Engineer: The target is a phosphoribosyltransferase family protein from Larsenimonas rhizosphaerae: MKQPLPMDHVFSPFLYDEDIAWLIVRFKHHADFRAGHNLFRLLEGHLYKVSDADSPALLPVPSHVSRCRERGFDPVCWLAQRVARRLAWPLLEAHKRRATPRQQQLTRAGRVKNQRQVFEVPDMTGKTVWLFDDVMTTGATLGSLAQACRARGACRVNALTLARTPASHESASMAAPPRRTP

The starting minibinder is: SEELADEIFNKTYKGYQAGKLTYKEYDDFQDEVTDLLTELERASGGKDEEKIKKKFKKALERLEKAINR

A model of the two together, with the target as the first chain:
Amino acid sequence: MKQPLPMDHVFSPFLYDEDIAWLIVRFKHHADFRAGHNLFRLLEGHLYKVSDADSPALLPVPSHVSRCRERGFDPVCWLAQRVARRLAWPLLEAHKRRATPRQQQLTRAGRVKNQRQVFEVPDMTGKTVWLFDDVMTTGATLGSLAQACRARGACRVNALTLARTPASHESASMAAPPRRTP
Amino acid sequence: SEELADEIFNKTYKGYQAGKLTYKEYDDFQDEVTDLLTELERASGGKDEEKIKKKFKKALERLEKAINR
């Protein structure tokens, strides 16, 4: 369970608390673009900390049902486009591959967990790749994407997320007071 | 002005889903509205806010022309 993540560096400036969760739910599930704007503004204030001189590029985690460029709205892609613009970094694109019957059988049997082996990424030779997702929980999806990038020649693989979850039940056991809603 | 921002956001999204905007047009309008919202958040009073409201209205006019071309 405590295996090291395959990223060289992970930057997640916010904890996933009630305020962040509310904005993410509004943006992700209700197409509330003002919530999206607010999430970007929060993250934008921290982007000066992720400058990188060695051929940086941003690679958002792909959506299962839509692609950023084809469908116009994917919350992760929407945020990534604005982040890449602010950093003046190239924005790369990854895709999920369709599961073959063999891959479906291996997943059902429990031998292959998560979708780490189904990512297609562009050539990464000589690049420092920053993977992007809105929330990091276990890091399993980012780890699978990182391994795909290394297989394509990435020199370094980092991760940038807006938020990360705290340790699972520690916040509740500390009796933290309820947060106000926005 | 927040109402105008919501209108532009929704129309760009629906216009793109309907094939009435290219991806670049959709993304450019979304960026413009985001920048105007940032400008509005920094505004210090009604005179500045009215200037930004006019910018939202002009963006909405351009958007409607693009959708209806």

Analyst: Every structure and binding outcome here comes from computation rather than experiment.

Engineer: If we mutate the binder's leucine 37 to serine, is the predicted complex more or less stable?

Analyst: Far less stable. Leu37 rests against the target's His37, and with serine no reliable binding pose emerges. A small polar side chain probably cannot replace that hydrophobic cover.

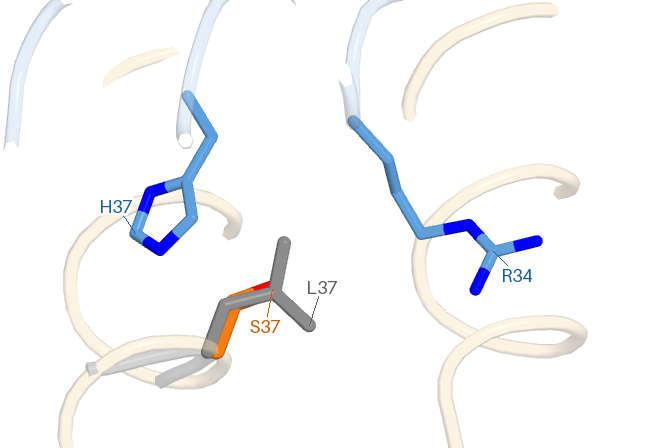
Leucine 37 to serine, overlaid on the earlier pose near the target's Arg34 and His37, with the old side chain gray, the new one orange and target residues blue. Each close-up shows one of several predicted models, with close polar atoms joined by dashes; the text counts only contacts that most of the models share.

Engineer: Does predicted binding rise after mutating tyrosine 26 to methionine?

Analyst: Yes, it rises, and this becomes the baseline. Tyr26, in the binder's second helix, lies against the target's Gly72 and hydrogen-bonds to its backbone; methionine only grazes Gly72 and Phe73. The binder's Asp27 gains a backbone hydrogen bond to the target's Arg82, and Thr34 meets the target's Trp78, though Asp31 stops packing against the target's Arg85. The flexible replacement may let the helix settle better.

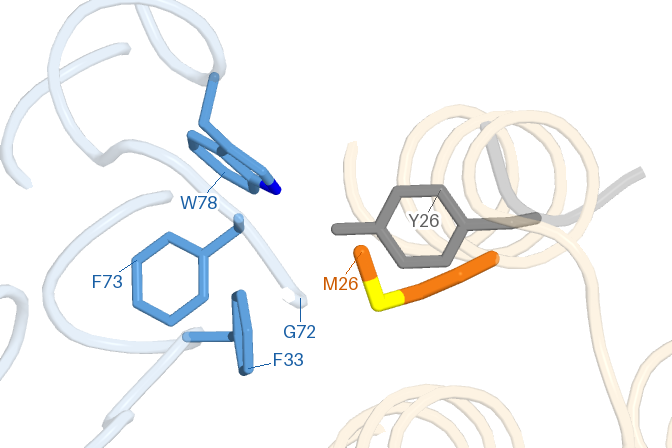
Tyrosine 26 to methionine, with the target's Phe33, Gly72, Phe73 and Trp78.

Engineer: Does changing aspartate 6 to glutamate raise predicted binding?

Analyst: It doesn't; it lowers it. Asp6, in the first helix, forms a salt bridge with the target's Arg34, which glutamate hardly reaches. The binder's Asp35 also loses its bridge to the target's Arg85. The charge is unchanged, so side-chain length seems to matter.

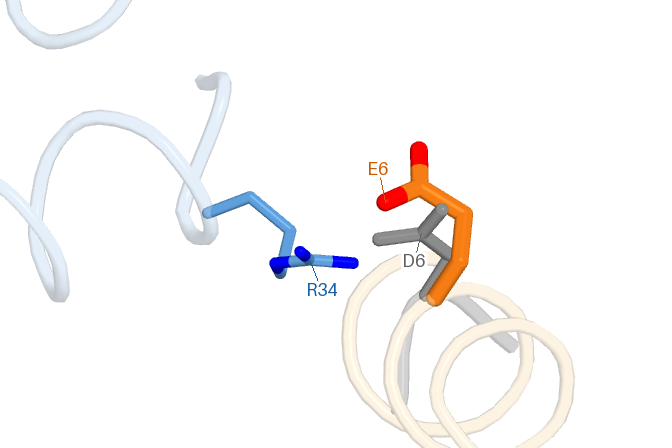
Aspartate 6 to glutamate, with the target's Arg34.

Engineer: Is the threonine 34 to histidine variant predicted to bind less well than the baseline?

Analyst: No, it binds better in the model, and we carry it forward. Thr34 touches the target's His37 and Trp78. Histidine hydrogen-bonds to the target's His37 and Glu44 and nestles against His37, Phe40 and Arg41. A polar ring plausibly suits this mix of aromatic and charged neighbours. The binder's Phe9 also reaches the target's His37, while Thr38 and Glu41 give up contacts.

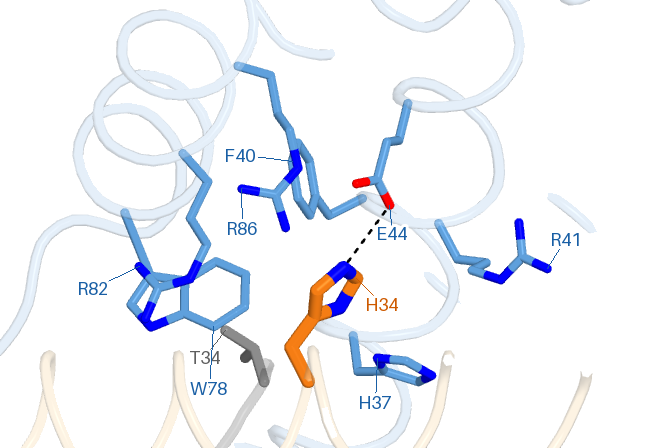
Threonine 34 to histidine, with the target's His37, Phe40, Arg41, Glu44 and Trp78.

Engineer: If we change aspartate 6 to valine, should we expect improvement?

Analyst: No, expect a steep decline. Valine has no charge to pair with the target's Arg34, and the model finds no dependable placement for the binder.

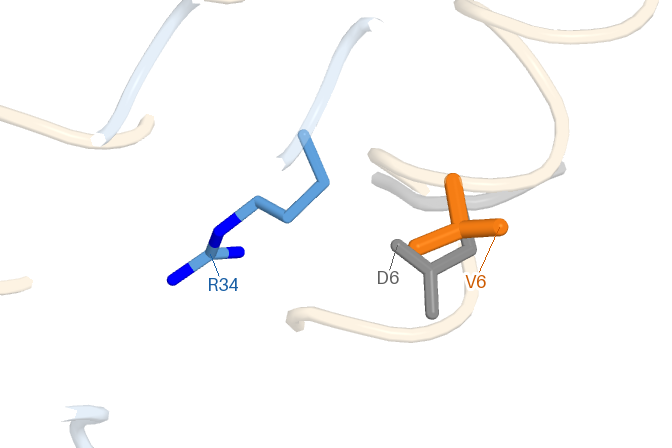
Aspartate 6 to valine, with the target's Arg34.

Engineer: How does the tyrosine 23 to asparagine variant compare with the baseline?

Analyst: It is predicted to bind much more weakly. Tyr23, in the second helix, hydrogen-bonds to the target's Gln81. Asparagine can form such bonds but is probably too short, and holds no lasting contact. The binder's Phe9, Tyr16 and His34 lose interactions too.

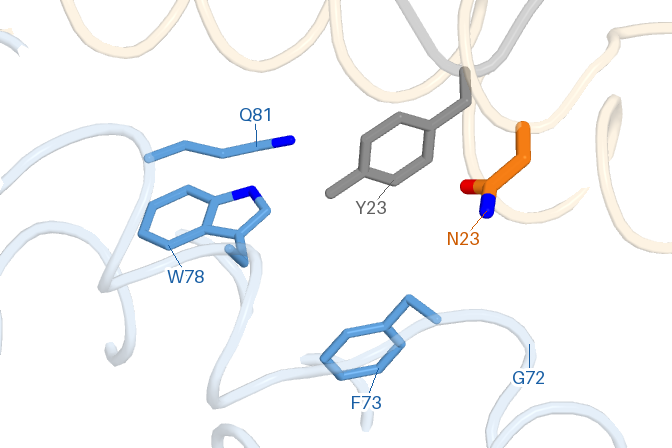
Tyrosine 23 to asparagine, with the target's Gly72, Phe73, Trp78 and Gln81.

Engineer: Would mutating glutamine 30 to alanine make the modelled complex more or less stable?

Analyst: Much less stable. Gln30 leans on the target's Phe33 and hydrogen-bonds to Trp78; alanine keeps only the Phe33 contact. The binder's Tyr23 and Asp27 also lose hydrogen bonds, and new contacts elsewhere don't compensate. The glutamine amide may help position the whole helix.

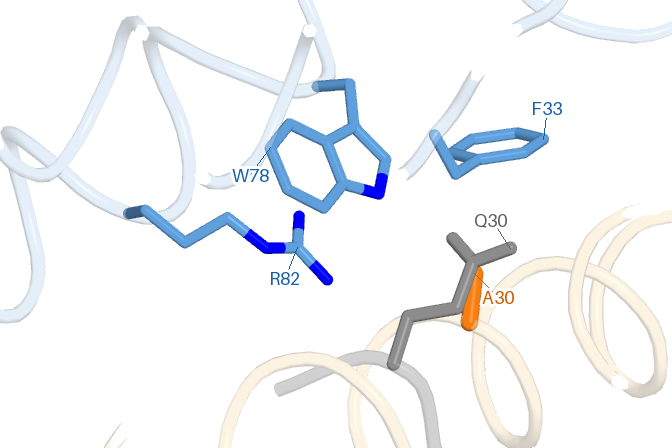
Glutamine 30 to alanine, with the target's Phe33, Trp78 and Arg82.

Engineer: Does computed binding rise after changing tyrosine 13 to arginine?

Analyst: No, it falls sharply. Tyr13, in the first helix, sits against the target's Ala31, Phe33 and Phe73 and hydrogen-bonds to the Arg71 backbone. With arginine, the pose becomes uncertain. A flexible, charged chain is probably a poor substitute for a ring in this hydrophobic patch.

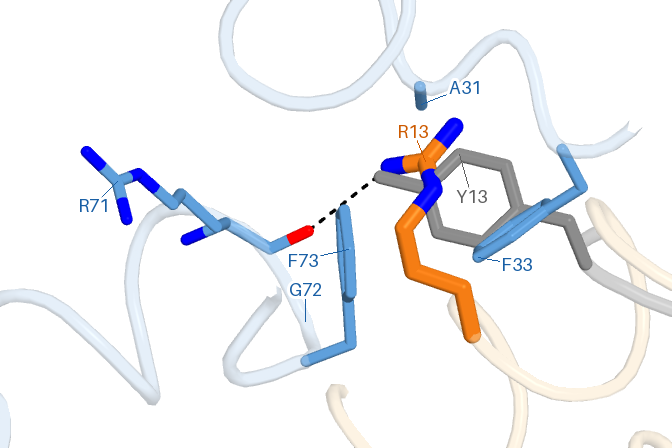
Tyrosine 13 to arginine, with the target's Ala31, Phe33, Arg71 and Phe73.

Engineer: Does mutating aspartate 27 to glutamate raise predicted binding?

Analyst: It doesn't; it lowers it greatly. Asp27 holds the target's Arg82 through a salt bridge and a hydrogen bond from its own backbone. Glutamate yields no trustworthy pose, so the cause is unclear, though the extra carbon may misplace the charge.

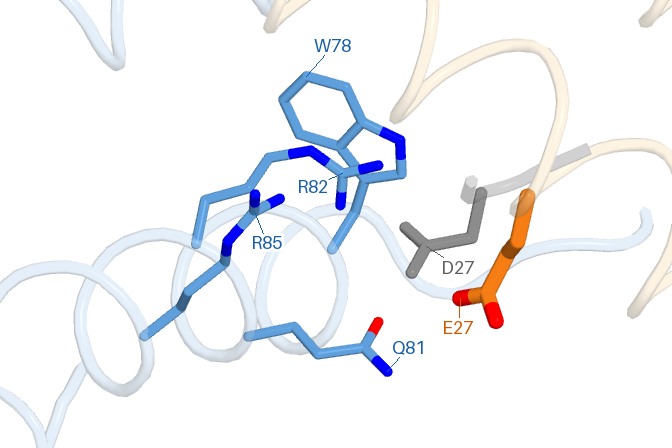
Aspartate 27 to glutamate, with the target's Trp78, Gln81, Arg82 and Arg85.

Engineer: Is the tyrosine 16 to phenylalanine variant expected to bind less well than the baseline?

Analyst: No, about as well, so the baseline keeps tyrosine. Tyr16 touches the target's loop at Gly72 and hydrogen-bonds to that residue's backbone. Phenylalanine instead lies against the target's Arg71, bonding to it through its own backbone. The binder's Phe9 and Tyr13 shed contacts, yet the hydroxyl appears dispensable.

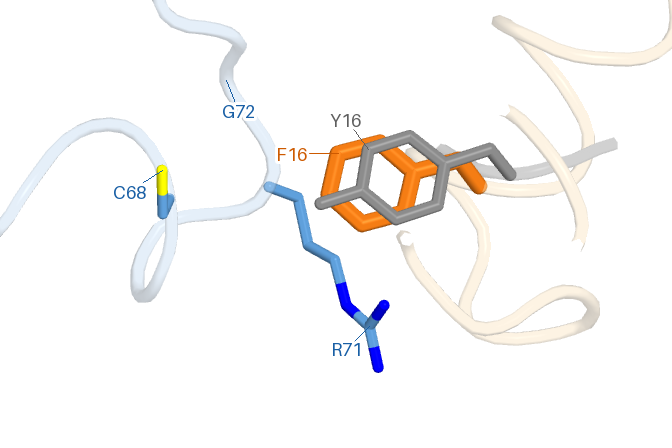
Tyrosine 16 to phenylalanine, with the target's Cys68, Arg71 and Gly72.

Engineer: Should we expect changing aspartate 6 to tryptophan to improve the binder?

Analyst: No, expect a large decline. The charge that pairs with the target's Arg34 is gone, and no convincing complex forms. A big ring could in principle stack on arginine, but nothing supports that here.

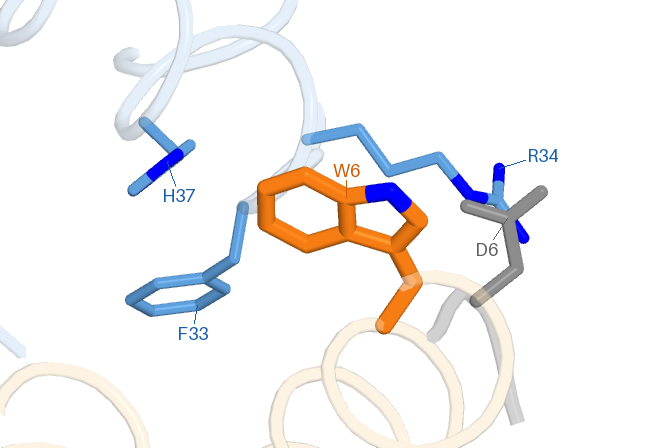
Aspartate 6 to tryptophan, with the target's Phe33, Arg34 and His37.

Engineer: How does the arginine 42 to aspartate variant bind relative to the baseline?

Analyst: More tightly, by prediction, and it becomes the baseline. Arg42, in the second helix, puts a positive charge near the target's Arg41. Aspartate forms a salt bridge there, likely turning repulsion into attraction. The binder's Thr38 and Glu41 recover their contacts with the target's Arg41 and His37, respectively. Binder Glu2 gains a backbone hydrogen bond to the target's Arg34, though Tyr13 loses its bond to the target's Arg71.

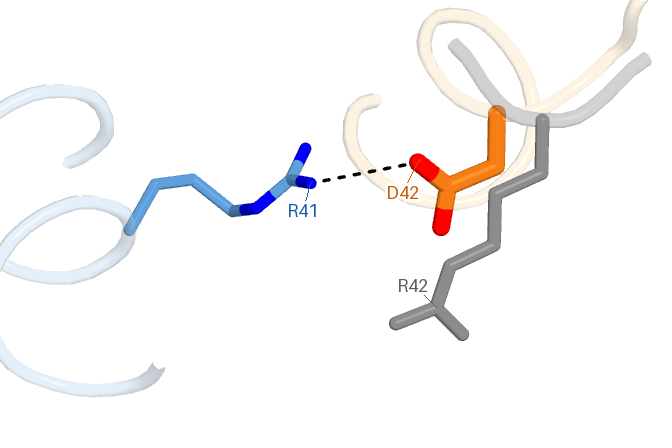
Arginine 42 to aspartate, with the target's Arg41.

Engineer: With aspartate 6 mutated to tyrosine, is the predicted complex more or less stable?

Analyst: Far less stable. Tyrosine cannot reproduce the salt bridge to the target's Arg34, and the binder's placement is unresolved. Together with glutamate, valine and tryptophan, this suggests the position needs both a negative charge and a short reach.

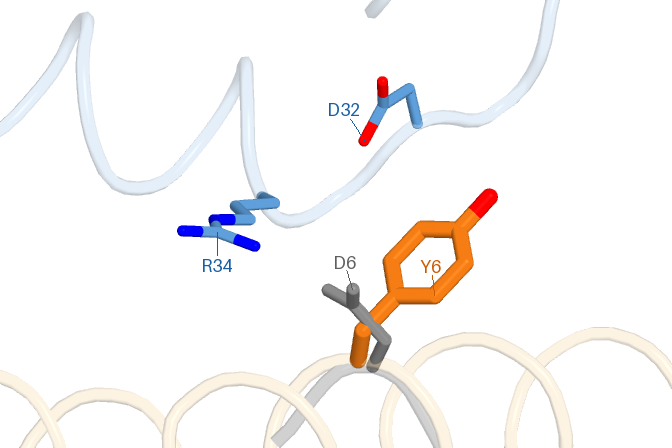
Aspartate 6 to tyrosine, with the target's Asp32 and Arg34.

Engineer: Does modelled binding rise after changing tyrosine 23 to alanine?

Analyst: No, it drops a long way. In this baseline, Tyr23 lies against the target's Arg69 and Gln81 and hydrogen-bonds to the latter. Alanine keeps no consistent hold, and new packing by the binder's Met26 and His34 doesn't make up for it. As with asparagine, the side chain seems too small to span the gap.

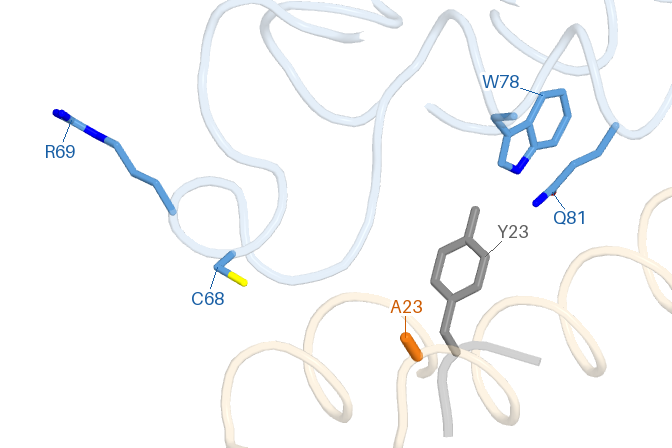
Tyrosine 23 to alanine, with the target's Cys68, Arg69, Trp78 and Gln81.

Engineer: Does tyrosine 13 to arginine raise predicted binding on the current baseline?

Analyst: It doesn't; it lowers it sharply again. This time arginine keeps tyrosine's contacts with the target's Ala31 and Phe73 and hydrogen-bonds to the Arg71 backbone, but loses Phe33. The binder shifts: its Ala5 and Phe9 find new packing, while Glu2, Tyr23 and Gln30 lose interactions. Both trials suggest the ring helps hold the binder in place.

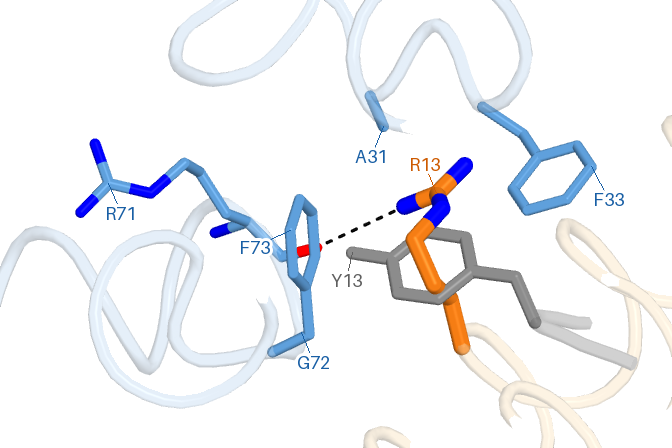
Tyrosine 13 to arginine, with the target's Ala31, Phe33, Arg71 and Phe73.

Engineer: Which design is best overall?

Analyst: The one combining tyrosine 26 to methionine, threonine 34 to histidine and arginine 42 to aspartate. It is predicted to bind far better than the start, with a confidently modelled interface.

Its sequence is: SEELADEIFNKTYKGYQAGKLTYKEMDDFQDEVHDLLTELEDASGGKDEEKIKKKFKKALERLEKAINR

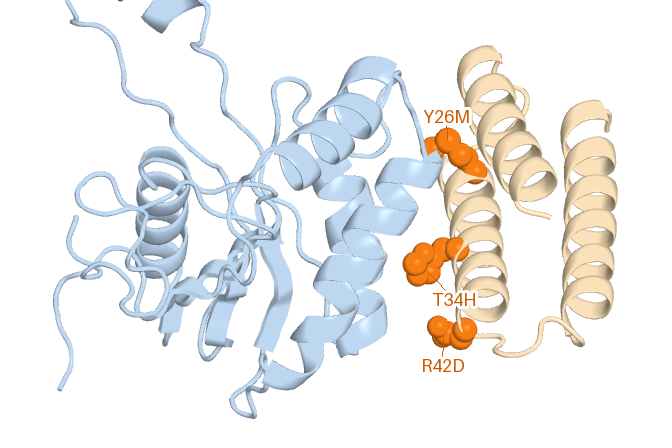
The final complex, with the target pale blue, the binder pale orange and the mutated side chains as orange spheres.

Engineer: What does this target want from a binder?

Analyst: The predictions favor acids facing its arginines: aspartate at binder position 6 for Arg34, at 27 for Arg82 and Arg85, and at 42 for Arg41. The binder's Asp31 and Glu41 add salt bridges, though no trial tests them.

They also favor Tyr13 on the target's hydrophobic patch at Phe33 and Phe73, Tyr23 reaching the target's Gln81, and Gln30 bonding to its Trp78. Around the target's His37, they favor a polar ring, histidine, at binder position 34 and a hydrophobic leucine at 37. Position 16 accepts tyrosine or phenylalanine, and methionine outperforms tyrosine at 26 despite making little contact.

The predictions argue against lengthening the aspartates at 6 or 27, removing the charge at 6, shrinking the side chains at 23, 30 or 37, and placing arginine at 13 or 42.